Scientist: The target is a transketolase C-terminal domain-containing protein from the Terrabacteria group.

Target sequence: MAQEGSRGVVVAVGPMLERTLEAVAGLDLTVLYATTVVPFDGETLRTAVANAAPNVVVVEPYYEGALVPEVVHALRDVPTRIEAIGVPRRVLERYGSPAEHDAALGLSVAGIRARVVGFLG

Starting minibinder: MKKYYWVLIGEKDFENFIRAEAFDSLESAKDYILENGLTFAAITQGDRVILFYYDDDEGKLIEKDIKSQEEYEEYLEENGLPLNSVKFNN

This is the structural model for those sequences.
Amino acid sequence: MAQEGSRGVVVAVGPMLERTLEAVAGLDLTVLYATTVVPFDGETLRTAVANAAPNVVVVEPYYEGALVPEVVHALRDVPTRIEAIGVPRRVLERYGSPAEHDAALGLSVAGIRARVVGFLG
Amino acid sequence: MKKYYWVLIGEKDFENFIRAEAFDSLESAKDYILENGLTFAAITQGDRVILFYYDDDEGKLIEKDIKSQEEYEEYLEENGLPLNSVKFNN
């Protein structure tokens, strides 16, 4: 189920959908679900941005930023701010369990929400 | 079509740029990089990529203008920089 809003667009990739929907519940943001990223559905993203605002957050289950080049390409003539939320490559080896790692890196529901709120300002 | 200069923002030890923002001119894109103290970034427009990275040995921000995907990948490898995906033809 896509959430609609006017302050920006959040792209939830694959298994991140449920966590993302929970994280941005009550925020005035459109949520798009991307089940695959090859090929990337740039036209749906462009339409969503046009109907909301040019602020895009990507929530991805792999190293953060992997989808940024595709998003920039899709929006190359639409000036937009983009931020990726995913697994930071730098810190994986310093934490314990996967759950503790997620919380420490801001990949929990609360962590994702905080980053989204901070990005929107 | 209106052409924008995209600043892609990352860190030297990470493989991916994690933020991006569009600017109306090359000058404003470069100003953004300098004013925010970015140490690893790229400006992209079309087939052009300008890579910025801070070189600790030289003590300065290095700027490298790159014109193709192959040149980009070779430059990163030759200089021990992490491979950061960039879409040429933006």

Colleague: All the structures and binding outcomes here are computer predictions, with nothing measured.

Scientist: The first round is I18S. What does the binder's Ile18 touch?

Colleague: It rests against the target's Glu64 and forms a backbone hydrogen bond with its Ala84. With serine, the design is predicted to bind better and becomes the working design. Both contacts remain, and the binder's Asn16 gains a hydrogen bond to the target's Tyr63 backbone. A small polar side chain may suit this spot beside a charged residue.

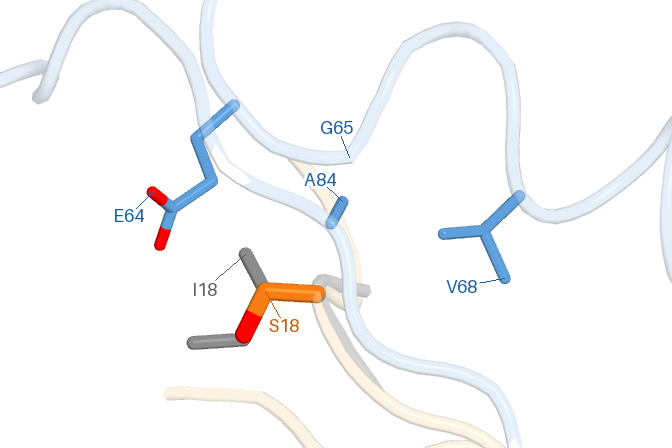
I18S near the target's Glu64, Val68 and Ala84, with the old side chain gray, the new one orange and target residues blue. Throughout, dashed lines are the polar contacts of just the one model drawn; only those that persist from model to model count as bonds in the text.

Scientist: What about M1K+E21P+A22G?

Colleague: The binder's Met1, Glu21 and Ala22 lie against the target's Asp77, Arg81 and Pro79, respectively. Predicted affinity falls sharply, and no reliable pose emerges. Proline and glycine both tend to destabilize strands, so they may disrupt the one along the target, though no replacement is isolated.

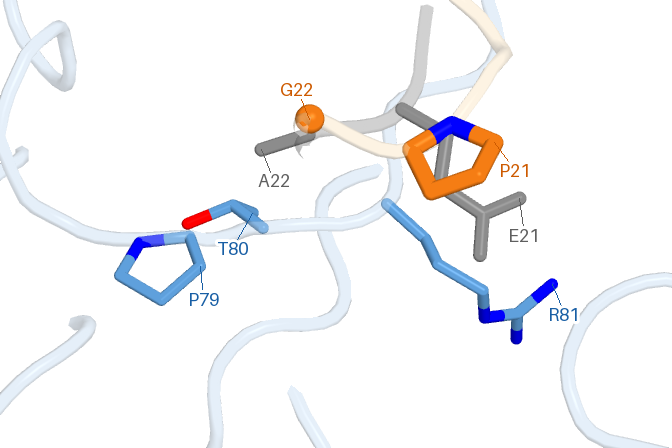
E21P and A22G overlaid on the earlier pose, beside the target's Pro79, Thr80 and Arg81.

Scientist: And Y4L+E15D+R19I?

Colleague: The binder's Tyr4 contacts the target's Asp77 and Pro79, Glu15 forms a salt bridge with its Arg89, and Arg19 lies against its Glu83. The variant is predicted to bind much worse. Its placement is too uncertain to show which change matters.

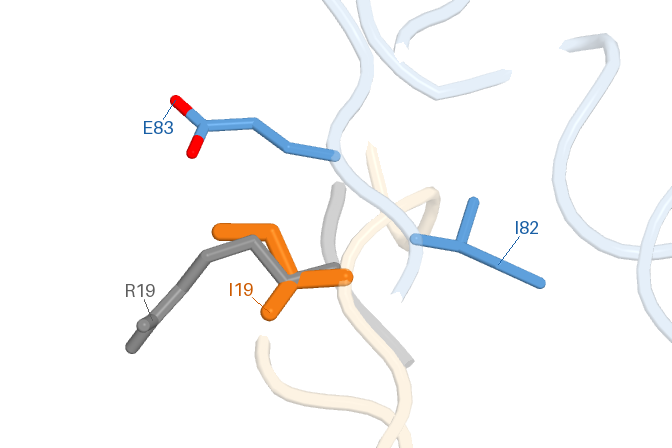
R19I overlaid on the earlier pose, near the target's Ile82 and Glu83.

Scientist: What happens with K2A?

Colleague: The binder's Lys2 only grazes the target's Arg76 and Asp77. Predicted affinity holds about level, so lysine stays. Alanine makes no lasting contact, while Met1 leaves the target's Asp77 and Asn16 loses its bond to the target's Tyr63. Those contacts seem dispensable here.

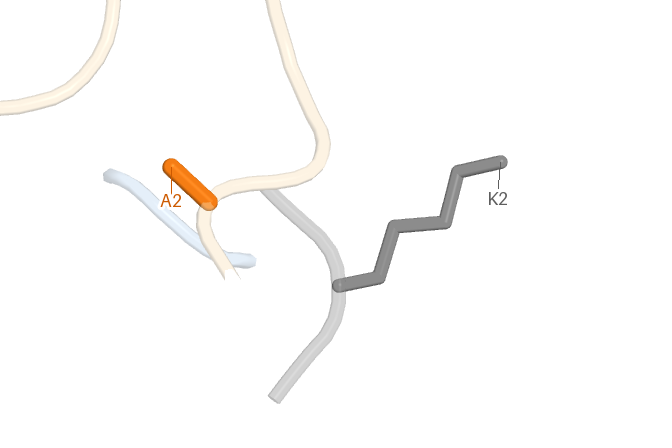
K2A, with the old binder overlaid on the new pose and no target residue close enough to draw.

Scientist: How about W6D+E15Y+K87Y?

Colleague: The binder's Trp6 nestles among the target's Val72, Leu75, Arg76, Thr80 and Ile82, hydrogen bonding to the Arg76 backbone. Glu15 pairs with the target's Arg89, and Lys87 lies along its Pro69, Glu70 and His73, forming a salt bridge with Glu70. Predicted affinity drops steeply, with no dependable pose. Aspartate should suit that largely hydrophobic patch poorly, but two salt bridges are also removed, so the cause is unresolved.

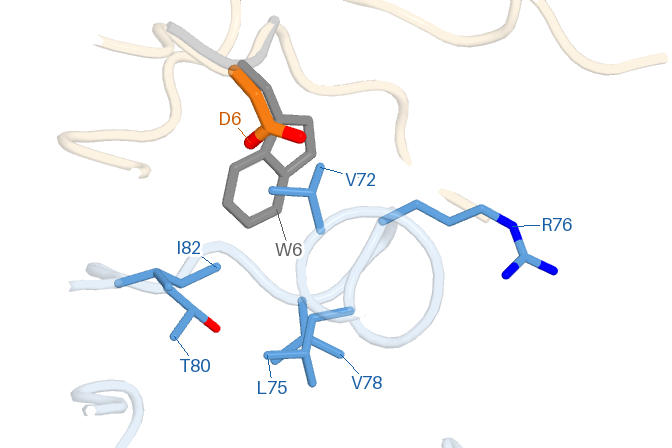
W6D overlaid on the earlier pose, among the target's Val72, Leu75, Arg76 and Ile82.

Scientist: What does F17I do?

Colleague: The binder's Phe17 just brushes the target's Gly65 and Val68. With isoleucine, the design is predicted to bind far worse. Ile17 settles against Val68, and Glu15 gains a backbone hydrogen bond to the target's Arg89. However, Phe14 leaves the target's Arg90, and Asn16 loses its bonds to the target's Tyr63 and Glu64. Phenylalanine may help shape this binder loop.

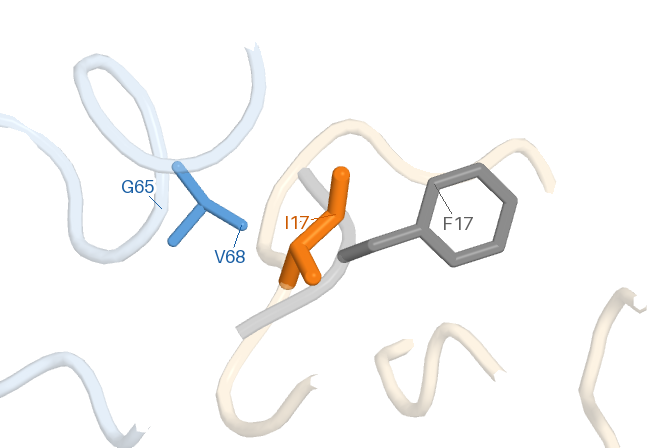
F17I beside the target's Gly65 and Val68.

Scientist: And F14W+R19L+E21W?

Colleague: The binder's Phe14 sits against the target's Pro88, Arg89 and Arg90, while Arg19 and Glu21 meet its Glu83 and Arg81. Predicted affinity falls a long way. Trp14 keeps only Pro88 and Arg89, and the binder's Lys87 slips off the target's His73. Leu19 and Trp21 keep their neighbors but no longer offer them opposite charges, which may contribute.

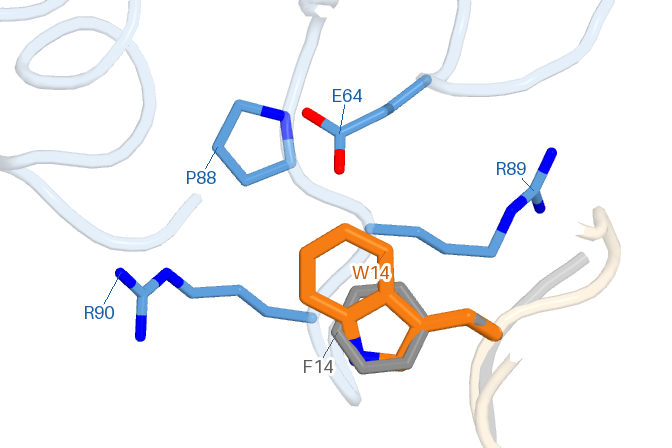
F14W near the target's Pro88, Arg89 and Arg90.

Scientist: What about F14S+E15R+N16S?

Colleague: Phe14 and Glu15 have the contacts just described, while the binder's Asn16 bonds to the target's Tyr63 and Glu64 backbones and touches its Gly65. The variant is predicted to bind about as well, and is not adopted. Ser14 loses steady contact, and Arg15 lies against the target's Arg89 despite their like charges. Ser16 keeps the Glu64 bond and Gly65 contact. These contacts don't explain the tolerance.

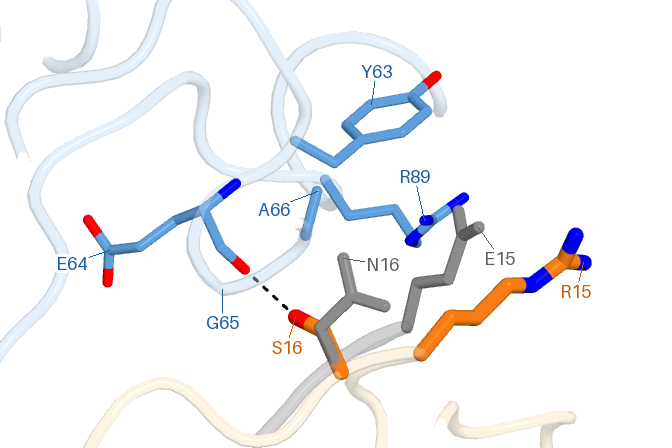
N16S and E15R near the target's Tyr63, Glu64, Gly65 and Arg89.

Scientist: How does S85K fare?

Colleague: The binder's Ser85 makes glancing contact with the target's Pro69. Predicted affinity rises, and lysine joins the working design. It touches Pro69 just as lightly, so the contacts leave the gain unexplained.

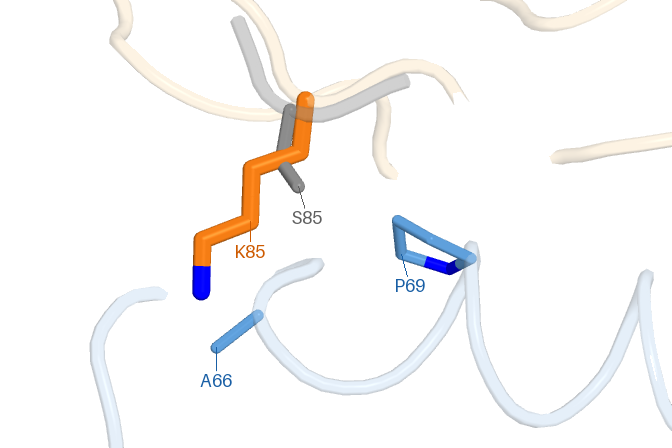
S85K near the target's Ala66 and Pro69.

Scientist: And D13E+N84Y+V86I?

Colleague: The binder's Asp13 forms a salt bridge with the target's Arg90, while Asn84 and Val86 have no regular target partners. The combination is predicted to bind better, and all three carry forward. Glu13 gives up the bridge, Tyr84 makes no steady contact, and Ile86 skims the target's Pro69. The benefit may lie within the binder, and no single replacement can be credited.

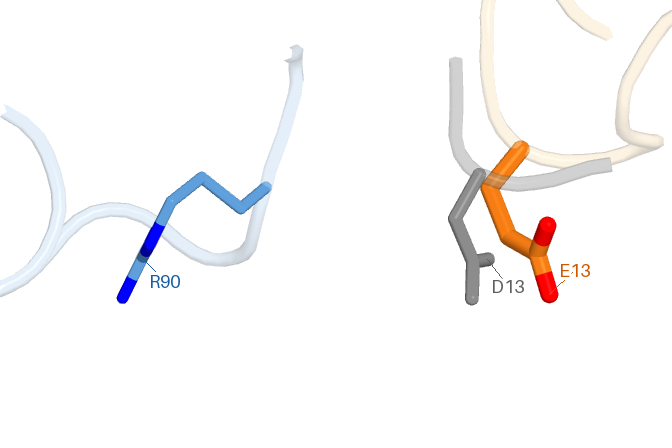
D13E near the target's Arg90.

Scientist: What about W6Y?

Colleague: The binder's Trp6 still occupies the patch around the target's Val72, Leu75 and Ile82. Predicted affinity falls heavily. Tyrosine makes hydrogen bonds with the target's Leu75, Val78 and Thr80, but no longer packs against Leu75 or Ile82. Nearby, the binder's Tyr4 gains contacts, its Lys3 approaches the target's like-charged Arg76, and its Ala22 loses a backbone bond to the target's Thr80. Extra hydrogen bonds apparently cannot replace the larger ring's hydrophobic fit.

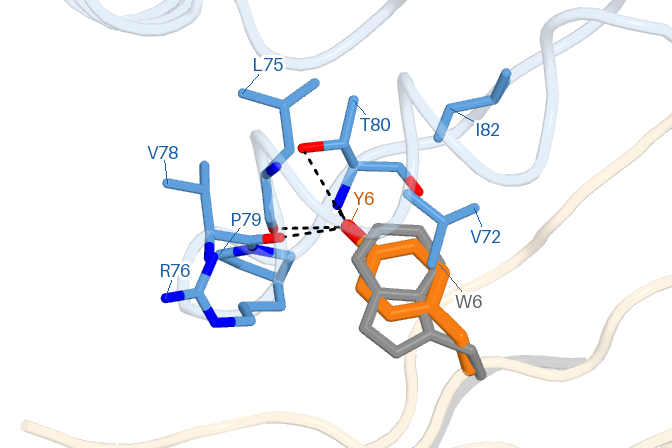
W6Y among the target's Val72, Leu75, Thr80 and Ile82.

Scientist: And K87H?

Colleague: The binder's Lys87 spans the target's Pro69, Glu70 and His73, with its salt bridge to Glu70. Predicted affinity is essentially unchanged, and lysine remains. Histidine loses Glu70, keeps the other two and hydrogen bonds to His73, so one polar interaction may substitute for another.

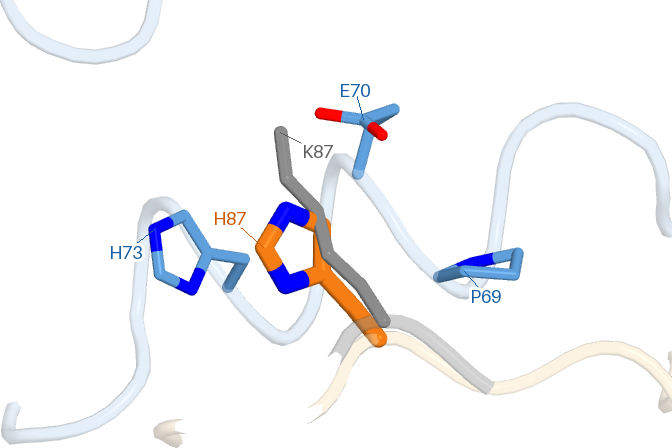
K87H beside the target's Pro69, Glu70 and His73.

Scientist: What happens with N16F?

Colleague: The binder's Asn16 hydrogen bonds to the backbone of the target's Tyr63 and Glu64 and touches Gly65. The variant is predicted to bind worse. Phenylalanine lies across the target's Tyr63, Gly65 and Ala66 but makes neither bond. This loop seems to prefer a polar partner, consistent with serine keeping one bond earlier.

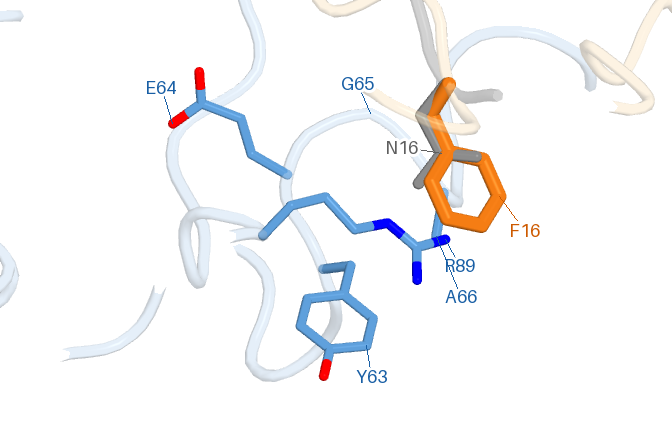
N16F near the target's Tyr63, Glu64, Gly65 and Ala66.

Scientist: How about F14S alone?

Colleague: The binder's Phe14 now rests against the target's Tyr63 and Arg89. Predicted affinity plunges, and serine holds neither contact. Losing the ring probably matters here, yet serine was tolerated alongside E15R+N16S in an earlier design, so its effect seems to depend on the surrounding sequence.

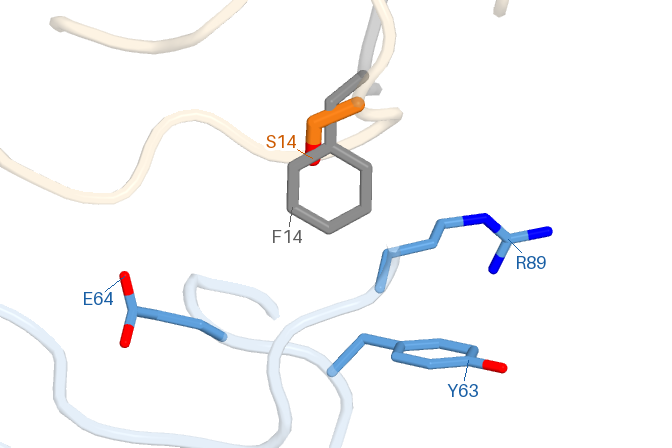
F14S near the target's Tyr63, Glu64 and Arg89.

Scientist: And K85V?

Colleague: The binder's Lys85 only brushes the target's Pro69. With valine, the design is predicted to bind much worse. Val85 has no steady target contact, while the binder's Glu15 comes to rest against the target's Arg89. These small shifts don't explain why lysine outperforms both serine and valine.

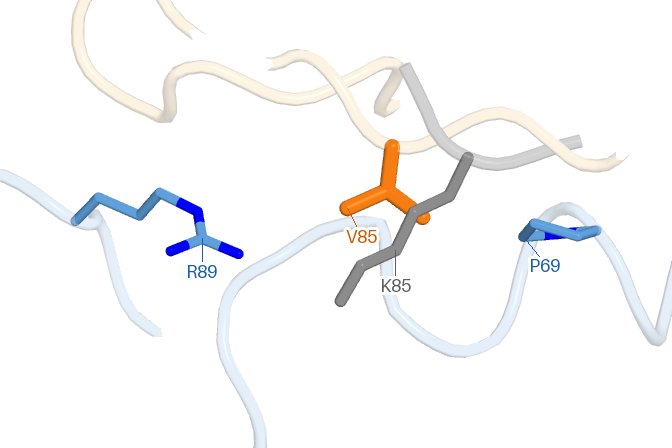
K85V with the target's Pro69 and Arg89.

Scientist: What about A20E+A22M+I86R?

Colleague: The binder's Ala20 and Ala22 form backbone hydrogen bonds with the target's Ile82 and Thr80, and touch its Ile82 and Pro79. Ile86 grazes the target's Pro69. Predicted affinity falls sharply, and the binder sits differently. Glu20 and Met22 lose steady contact, while Arg86 forms a salt bridge with the target's Glu70 and meets its His73. Bulkier side chains may prevent strand pairing, though the arginine could also drive the shift.

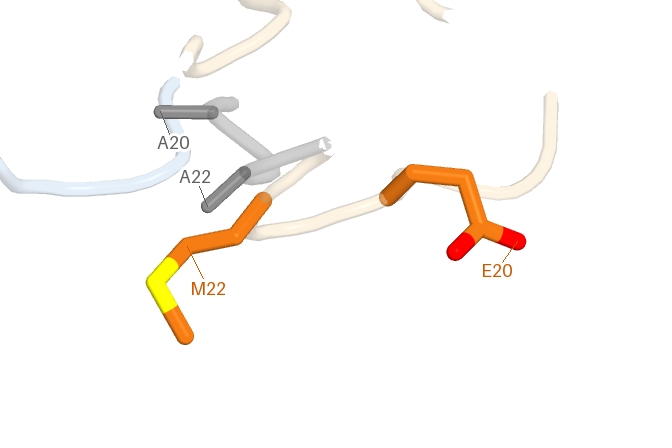
A20E and A22M, with the old binder overlaid on the new pose and no target residue close enough to draw.

Scientist: What does F14Y do?

Colleague: The binder's Phe14 again starts against the target's Tyr63 and Arg89. The variant is predicted to bind about equally well, so phenylalanine stays. Tyrosine loses Tyr63 but keeps Arg89, suggesting that a similar ring against this arginine suffices in this design.

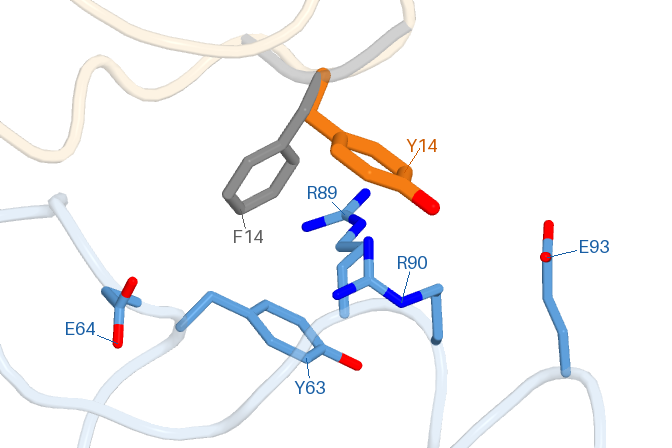
F14Y near the target's Tyr63, Arg89 and Arg90.

Scientist: And F17H?

Colleague: The binder's Phe17 lightly touches the target's Gly65 and Val68. Predicted affinity drops greatly, although histidine keeps both faint contacts. Together with the isoleucine result, this suggests a structural role for phenylalanine that target contacts don't reveal.

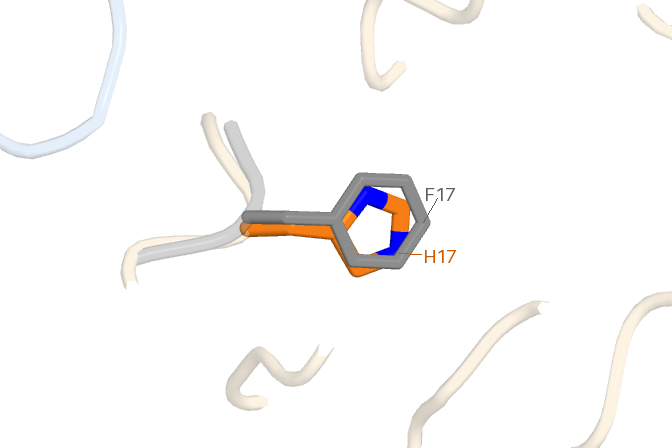
F17H, with no target residue close enough to draw.

Scientist: Which design comes out best overall?

Colleague: The one carrying I18S+S85K+D13E+N84Y+V86I. It is predicted to bind far better than the start, with a confidently modelled interface.

Final sequence: MKKYYWVLIGEKEFENFSRAEAFDSLESAKDYILENGLTFAAITQGDRVILFYYDDDEGKLIEKDIKSQEEYEEYLEENGLPLYKIKFNN

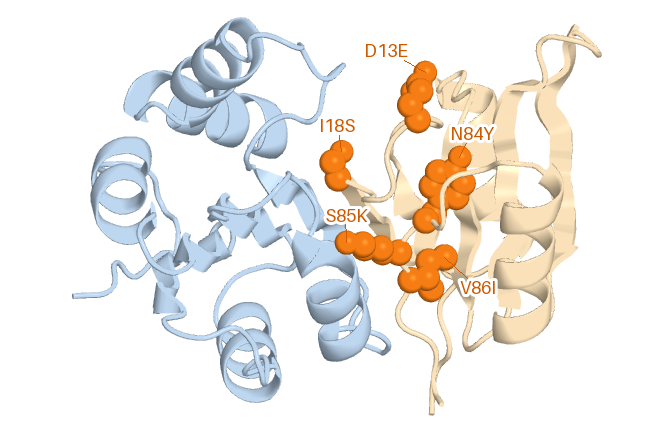
The final complex, with the target pale blue, the binder pale orange and side chains that differ from the start as orange spheres.

Scientist: So what does this target want from a binder?

Colleague: The predictions favor tryptophan at binder position 6, against the target's Val72, Leu75 and Ile82, and a strand whose Ser18, Ala20 and Ala22 pair with the target's Ala84, Ile82 and Thr80 backbones. Between them, the binder's Arg19 and Glu21 face opposite charges, though positions 19 to 22 changed only in combinations.

They also favor phenylalanine or tyrosine at binder position 14 against the target's Arg89, a hydrogen-bonding side chain at 16 for its Glu64 backbone, and lysine or histidine at 87 along its helix. The binder's Phe17 and Lys85 appear important despite little contact. The predictions argue against shrinking Trp6, swapping Phe17 for isoleucine or histidine, putting a bulky nonpolar ring at 16 or valine at 85, and, more tentatively, adding proline, glycine or bulk to the pairing strand.